Reading a nanobody interface on a BolA family protein

The surface this nanobody covers combines helical side chains, part of a beta sheet and a short loop. It belongs to a BolA family protein from Anthocerotibacteraceae.

Target sequence: MTTPTQVLTALQMAFPGAQITAEDSACGHGSEHFSVQVVSPDFVGQGLVERHRRVYAALGPFLQEDMHALMIEALAPDEVRVTP

Starting nanobody: QVQLVESGGGLVQAGGSLRLSCAASGRTSSLYEMGWFRQAPGKEREFVAAINLIIDFTYYADSVKGRFTISRDNAKNTVYLQMNSLKPEDTAVYYCAALTRNYFYSRLPEDYDYWGQGTQVTVSS

Modelled complex:
């Protein structure tokens, strides 16, 4: 079973130095809807399609196994909104 | 406001091949992912294959890997499912489905926004 820790580890390896969150949002439903946010200086100057492709490449094994749904947010550091 | 129309279903002997097509119309520029699901009598609708329309990434259910291939035309309005080495257990109604949420991957039927009418595939032994 894919866990948030496994996803986080894979993304940390693919995006060294990034700020990463990975959460399983299935609140007792039994379906696994993962949400990931990757904030990386590597995304500066990259379009959203290439960022998406890179995240898919990092998570490929999970997408083929038991990850049923995934929402992705891939941001450069200056694209992060300040939360109150 | 997207319409999906399947074609290509039919009766085929085990070991044979069949190619399904799904033509999308309407606001097709909003489509992010298209895929195929199937439902046999008395069973739940199950995922078969999908293609991401932006990056061309493809996914398959384990039961069809190596036998089925999903592809699309250059215009991104038609998706195909090439089904080779067909088995009686592949008998089902095959549905085309489409998903509009950007940056969202899903194999779950409840996450897909648009559905075709279905096309019957029957594999005889």

All structures and binding effects here come from a prediction model, and none from the bench. Numbering runs sequentially along each chain, with no antibody scheme.

Initially, the binder's CDR2 lies against the target's helical Val49, Arg53 and Tyr56, while CDR3 makes backbone hydrogen bonds with target His68, Leu70 and Ile72. Each trial makes substitutions in the incumbent, the best binder so far, and is judged against it.

1. Tyr105→Arg in CDR3 makes the nanobody less likely to bind, by the model. The tyrosine rests against target Leu63, His68, Ala69 and Leu70 and hydrogen bonds to the backbone of Leu63 and Met67. Arginine yields no reliable pose, plausibly because a charge suits this largely hydrophobic patch poorly.

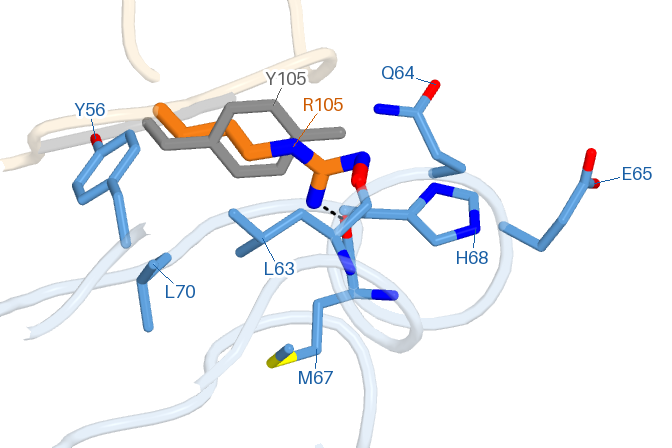
Tyr105→Arg near target Leu63, Met67 and Leu70, with the old side chain gray, the new one orange and target residues blue. The close-ups each come from a single predicted structure, whose polar contacts are dashed; the text follows the consensus of the predictions, so the two can differ.

2. Tyr32→Asn (CDR1), Thr58→Asn (CDR2) and Phe104→Tyr (CDR3) leave the predicted chance of binding about level. Position 32 gives up only a faint touch on target His52, and 58 keeps its backbone bond to target Gln64. Tyr104 still covers target Ala69, Leu70 and Met71, though it leaves His33. The starting design stays.

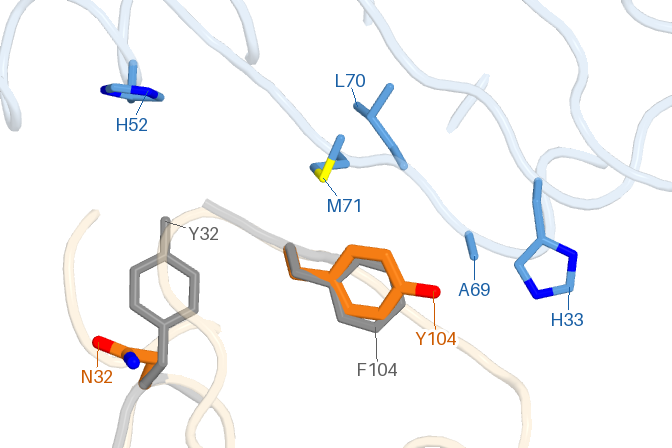
Phe104→Tyr and Tyr32→Asn with target His33, His52 and Met71.

3. With Arg107→Gly in CDR3, the model finds binding less likely. Arginine's side chain hydrogen bonds to the backbone of target Leu63, and its main chain pairs with target His68. Glycine gives no dependable pose, perhaps because it removes that side-chain anchor and loosens the loop.

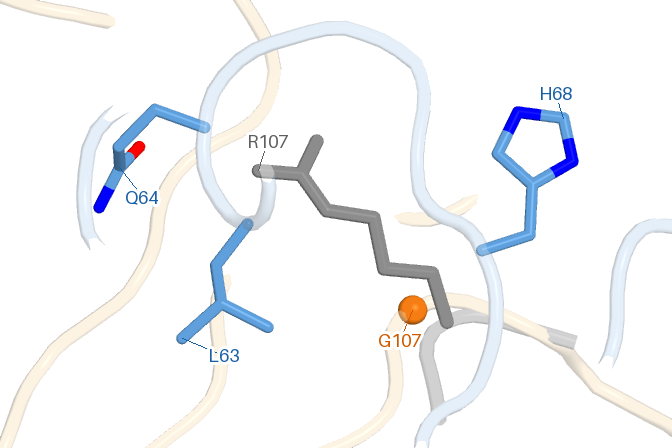
Arg107→Gly laid onto the earlier pose, beside target Leu63, Gln64 and His68.

4. Ser106→Arg in CDR3 is far less likely to bind, by the model. Serine only grazes target His68 and Ala69, yet the variant cannot be placed with confidence. Flanked by residues that bond to the target's backbone, this spot may depend on a compact polar side chain.

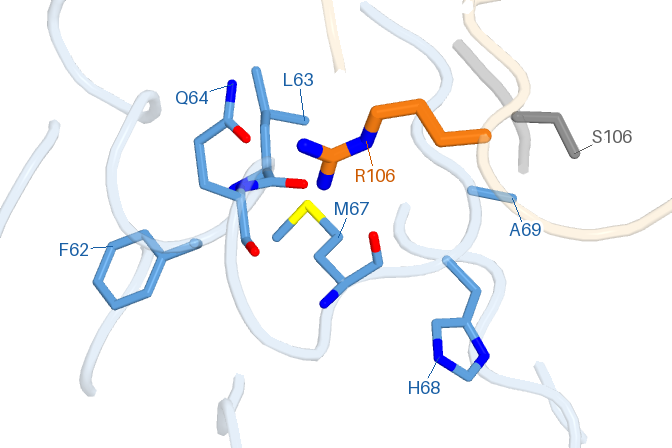
Ser106→Arg laid onto the earlier pose, near target Leu63, His68 and Ala69.

5. Ile55→Leu (CDR2) with Tyr105→Phe is about as likely to bind as the incumbent, by the model, and is not kept. Leu55 retains target Arg53 and Tyr56 and adds His52. Phe105 loses the hydroxyl's hydrogen bonds but keeps contact with target Leu63 and the backbone pairing with Leu70, so the hydroxyl seems dispensable here.

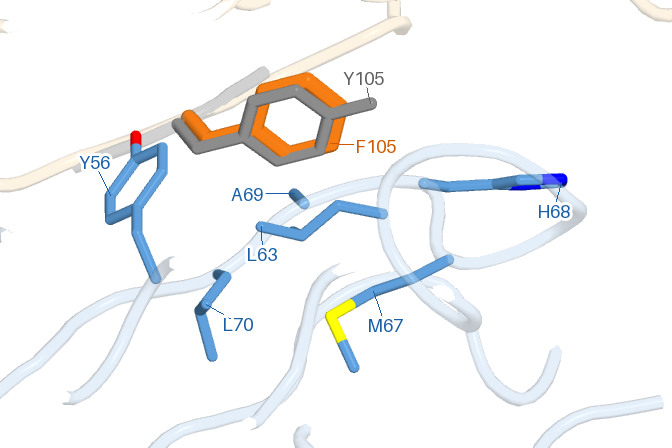
Tyr105→Phe among target Leu63, Met67, Ala69 and Leu70.

6. Ile54→Glu in CDR2 is more likely to bind, by the model, and becomes the incumbent. Both side chains lean on target Val49, so the contacts do not explain the gain. An acid may simply suit a helix that carries the target's His52 and Arg53.

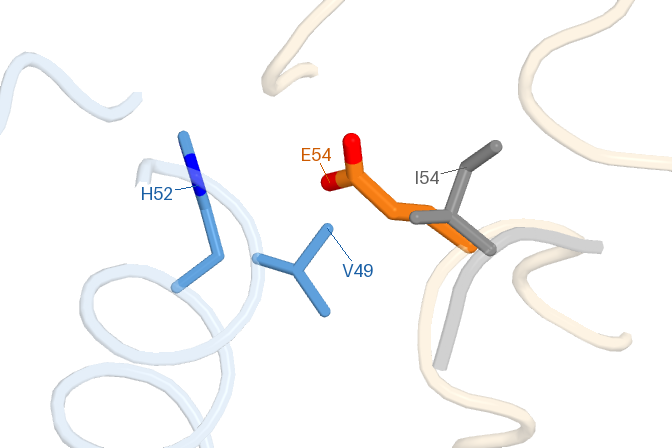
Ile54→Glu beside target Val49 and His52.

7. Tyr32→Glu, Tyr105→Phe and Ser106→Ala together make binding much less likely in the model. The pose shifts: binder Glu54 leaves target Val49, and binder Ile55 slides from target Arg53 and Tyr56 to Leu48 and His52. Glu32 makes no lasting contact, Phe105 lacks the hydroxyl bonds, and Ala106 only brushes target Ala69, where serine now sits closely. Phe105 was tolerated earlier, which casts suspicion on the other substitutions without separating them.

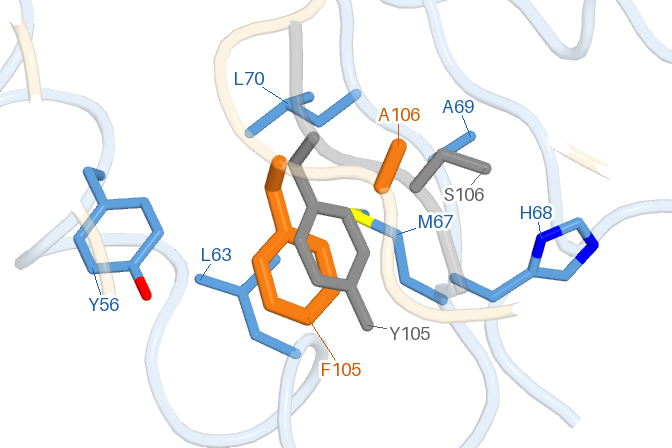
Tyr105→Phe and Ser106→Ala near target Tyr56, His68, Ala69 and Leu70.

8. For Ile55→Val plus Phe104→Pro, the model says less likely to bind. Val55 keeps target Arg53 but loses Tyr56. Proline gains a backbone bond to target Tyr56 while surrendering the ring's coverage of His33, Ala69, Leu70 and Met71. Binder Tyr103 also unpairs from target Ile72, suggesting that proline distorts this stretch, though it is not tested alone.

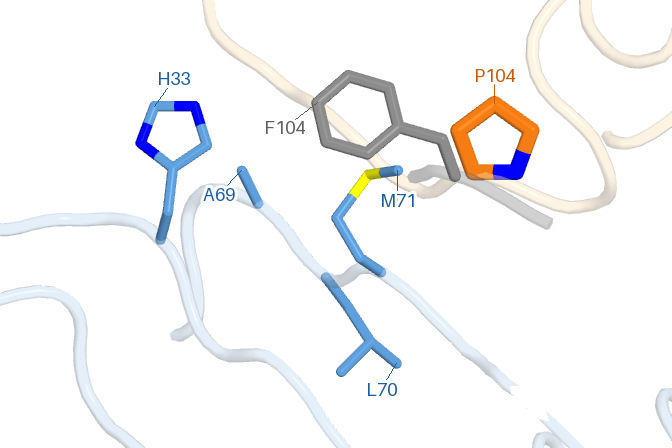
Phe104→Pro against target His33, Ala69, Leu70 and Met71.

9. Ser106→Met leaves the nanobody far less likely to bind, by the model. Serine's contact with target Ala69 gives way to no credible pose at all. Methionine is uncharged, so charge alone probably does not account for arginine's result. Serine's small size and its hydroxyl may both matter.

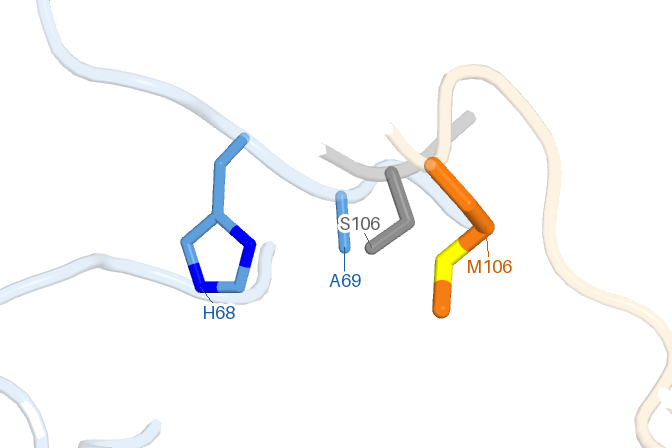
Ser106→Met beside target His68 and Ala69.

10. Tyr105→Val changes the modelled likelihood of binding very little, and the incumbent stands. Valine drops the hydroxyl bonds and much of the ring's contact, but touches target Tyr56 and Leu63 and stays paired with Leu70. Binder Arg107 also settles against target His68. A small, strand-favoring hydrophobic residue apparently suffices.

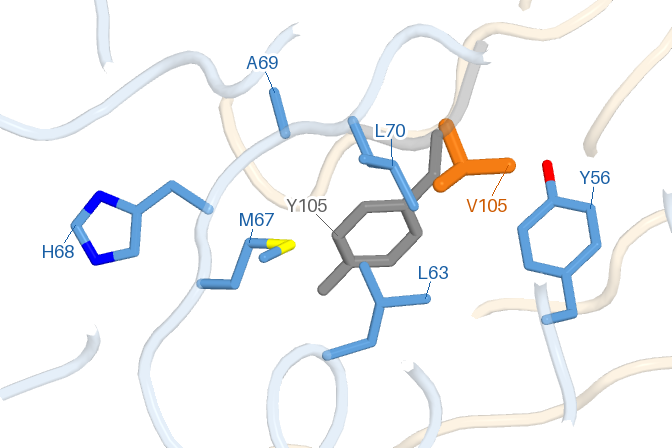
Tyr105→Val among target Tyr56, Leu63 and Leu70.

11. Ile55→Val with Arg101→Glu (CDR3) is less likely to bind, by the model. Val55 preserves the contacts with target Arg53 and Tyr56 and adds His52, while position 101 loses only a glancing touch on target Met71. These contacts explain little, although the charge reversal could be responsible.

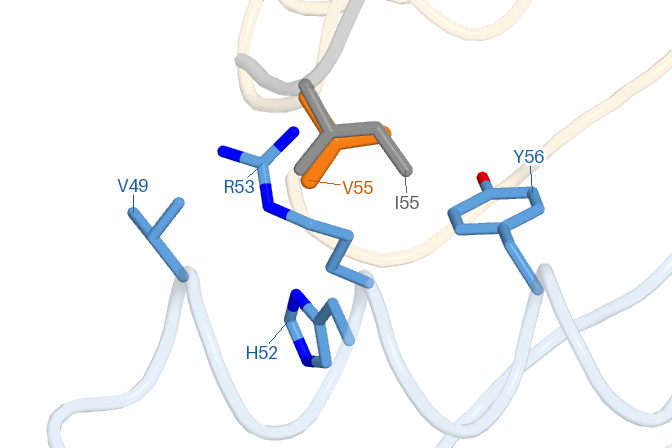
Ile55→Val near target His52, Arg53 and Tyr56.

12. Phe104→Asn and Tyr105→Gln lower the predicted odds of binding. Asn104 makes backbone bonds with target Tyr56 and Leu70 and touches Met71 and Ile72, but abandons His33 and Ala69. Gln105 keeps only target Leu63 and the Leu70 pairing, and binder Tyr103 unpairs from target Ile72. Polar amides seem poor replacements for rings on this greasy surface.

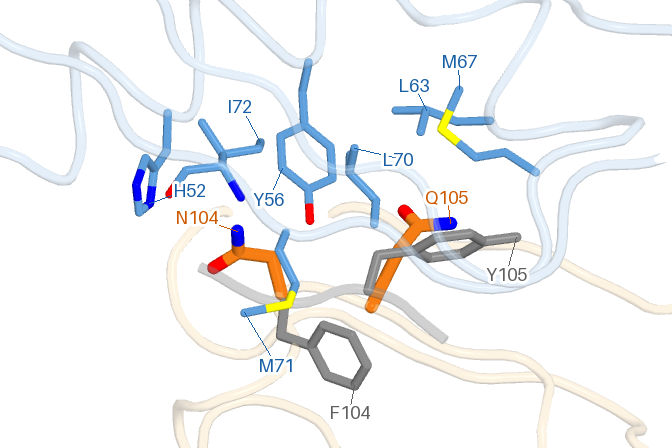
Phe104→Asn and Tyr105→Gln near target Leu63, Leu70, Met71 and Ile72.

13. Leu99→Ile, Tyr105→Val and Leu108→Ile, all in CDR3, make a nanobody that is more likely to bind, by the model. All are carried forward. Position 99 has no persistent target contact before or after, 108 stays on target His68, and Val105 trades the hydroxyl bonds for contact with target Tyr56. Since valine alone was neutral, the gain seems to need one or both isoleucines, whose branching may steady the loop.

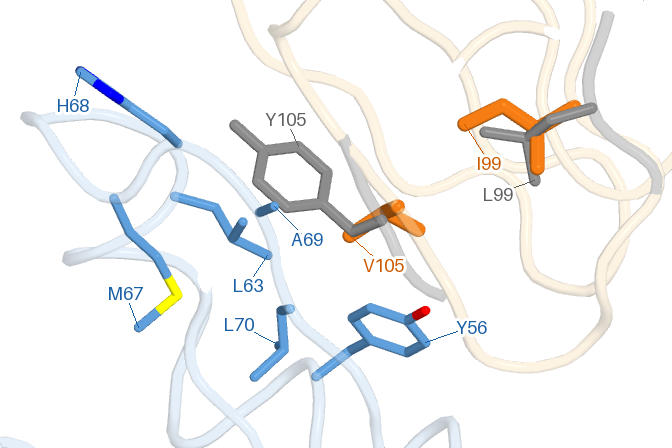
Tyr105→Val and Leu99→Ile, with target Tyr56, Leu63 and Leu70.

14. Tyr103→Phe, Phe104→Tyr and Ile108→Phe, again in CDR3, come out less likely to bind in the model. Phe103 adds target Leu48, and Phe108 spreads from target His68 onto His33 and Ala69. Tyr104 hydrogen bonds to target His33 but loses Ala69. Added contact is evidently no guarantee, and the larger side chains may compete for space around that histidine.

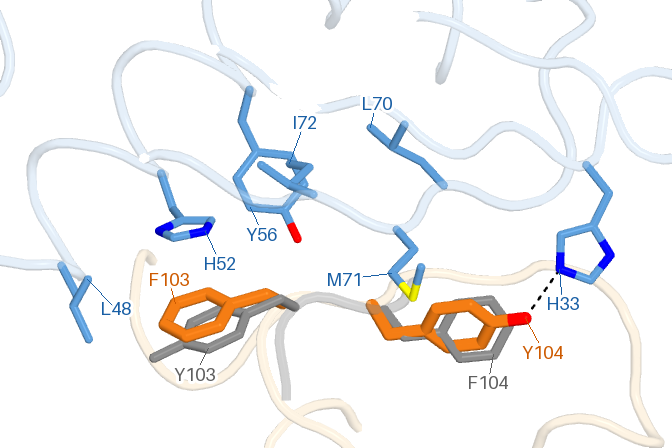
Tyr103→Phe and Phe104→Tyr near target His33, Leu48, His52 and Met71.

15. Glu54→Ile, Val105→Tyr and Ile108→Leu are, as a set, far less likely to bind, by the model. Positions 54 and 108 keep target Val49 and His68 respectively. Tyr105 regains its hydrogen bonds but leaves target Tyr56, and binder Arg107 no longer lies against target His68. This is the starting design plus Ile99, so that substitution appears insufficient alone.

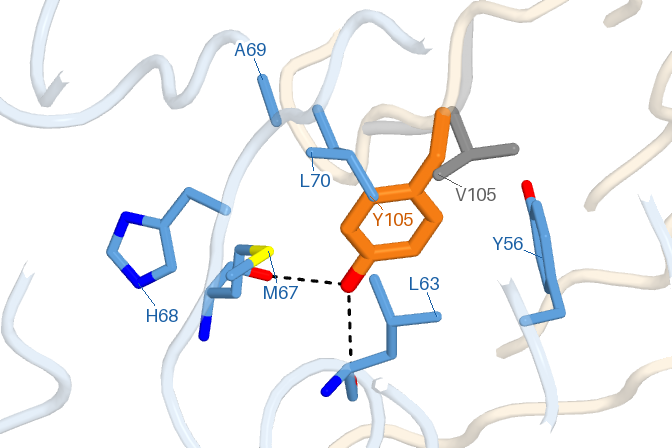
Val105→Tyr among target Tyr56, Leu63, Met67 and Leu70.

16. After Glu54→Lys, Tyr103→Phe and Arg107→Ile, the model rates binding much less likely. Lys54 merely skims target Val49 and Arg53, whose charge may repel it, while Phe103 again adds target Leu48. Ile107 keeps the pairing with target His68 but cannot reproduce arginine's bonds to the backbone of Leu63, Gln64 and Met67. Binder Thr58 and framework Lys65 also release target Gln64. No single substitution can be blamed.

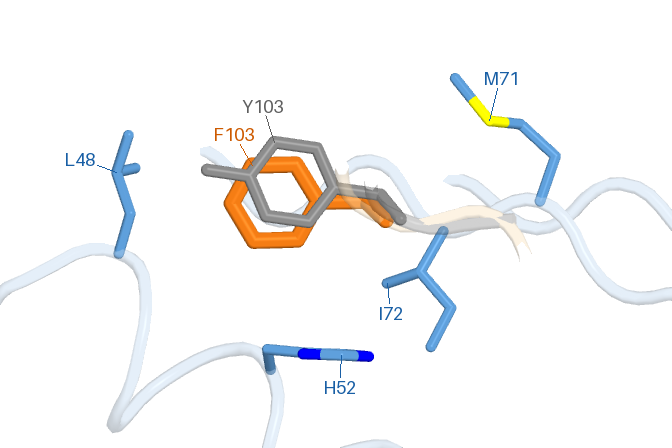
Tyr103→Phe near target Leu48, His52 and Ile72.

17. Tyr103→Val, Arg107→Asn and Asp111→Gly, all in CDR3, sharply reduce the predicted chance of binding. No trustworthy pose emerges. The variant gives up the ring against target His52, the long side chain reaching the backbone around target Leu63, and the acid bonded to target His33. Losing these anchors together is probably too much.

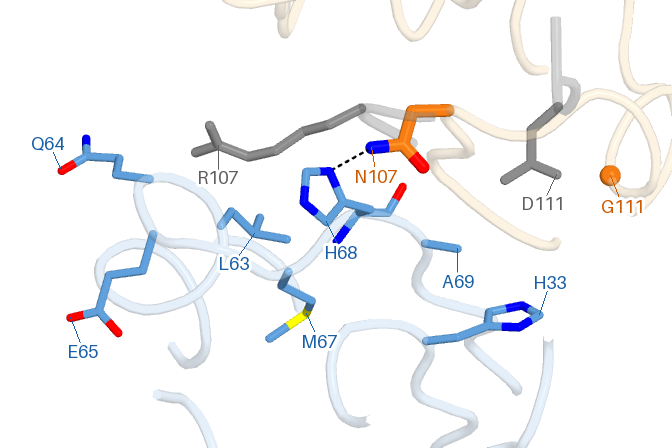
Arg107→Asn and Asp111→Gly near target His33, Leu63, Gln64 and His68.

18. Ile55→Val with Phe57→Leu, both in CDR2, is more likely to bind, by the model, and takes over as incumbent. Val55 adds target His52 to Arg53 and Tyr56. Leu57 rests on target Tyr56, whereas phenylalanine had come to lie against Gly60 and Leu63. Smaller hydrophobic residues may fit this helix more closely. Val55 also appeared in losing combinations, so the credit stays with the pair.

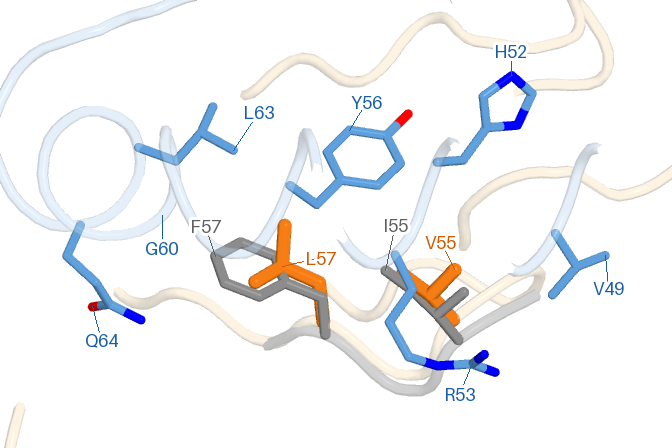
Ile55→Val and Phe57→Leu near target His52, Tyr56, Gly60 and Leu63.

19. Tyr32→Ala with Val105→Tyr is far less likely to bind, by the model. Binder Tyr32 now hydrogen bonds to target Tyr56, which alanine cannot do. Tyr105 bonds to the backbone of target Leu63 but forfeits valine's contact with Tyr56. Although binder Asn52 picks up a bond to that tyrosine, the earlier arrangement around it seems preferable. The substitutions' separate effects are unknown.

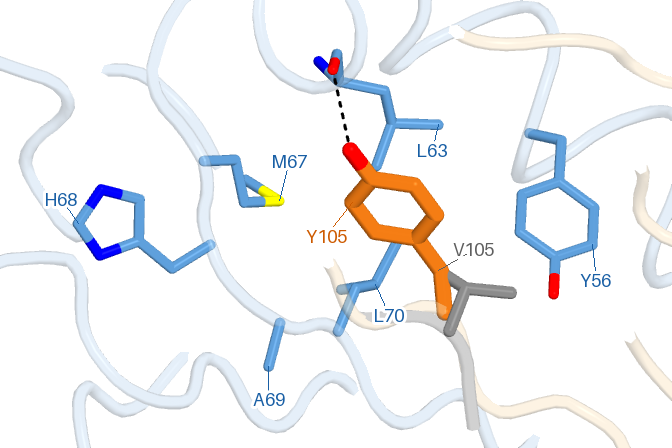
Val105→Tyr beside target Tyr56, Leu63, Ala69 and Leu70.

The best design overall comes from trial 18 and carries Ile54→Glu, Ile55→Val, Phe57→Leu, Leu99→Ile, Tyr105→Val and Leu108→Ile. By the model, it is far more likely to bind than the start, and its interface is confidently predicted.

Final nanobody: QVQLVESGGGLVQAGGSLRLSCAASGRTSSLYEMGWFRQAPGKEREFVAAINLEVDLTYYADSVKGRFTISRDNAKNTVYLQMNSLKPEDTAVYYCAAITRNYFVSRIPEDYDYWGQGTQVTVSS

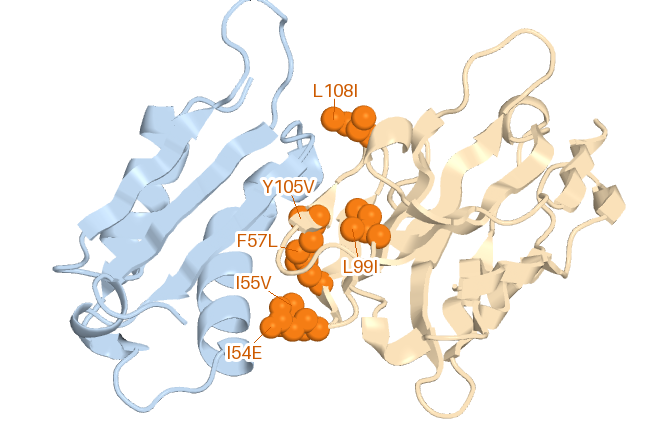
The final complex, with the target pale blue, the binder pale orange and side chains that differ from the start as orange spheres.

For this target, the predictions favor a CDR3 whose positions 103, 105 and 107 pair backbone to backbone with target Ile72, Leu70 and His68. They favor rings at 103 and 104, a hydrophobic residue at 105 (valine in the best context), serine at 106, and arginine at 107 to reach the backbone of target Leu63. In the final model, Ser106 hydrogen bonds to the backbone of target His68, Ile108 rests on that histidine, and Asp111 bonds to target His33.

On the helical side, they favor glutamate at binder position 54, which ends up hydrogen bonded to target His52, and modest hydrophobic residues at 55 and 57 around target Tyr56, with binder Tyr32 bonding to its hydroxyl. They argue against long side chains at 106, arginine at 105 and glycine at 107. On evidence from combined substitutions only, they also discourage proline or polar amides at 104 and 105 as tried here, lysine at 54, and extra bulk at 108.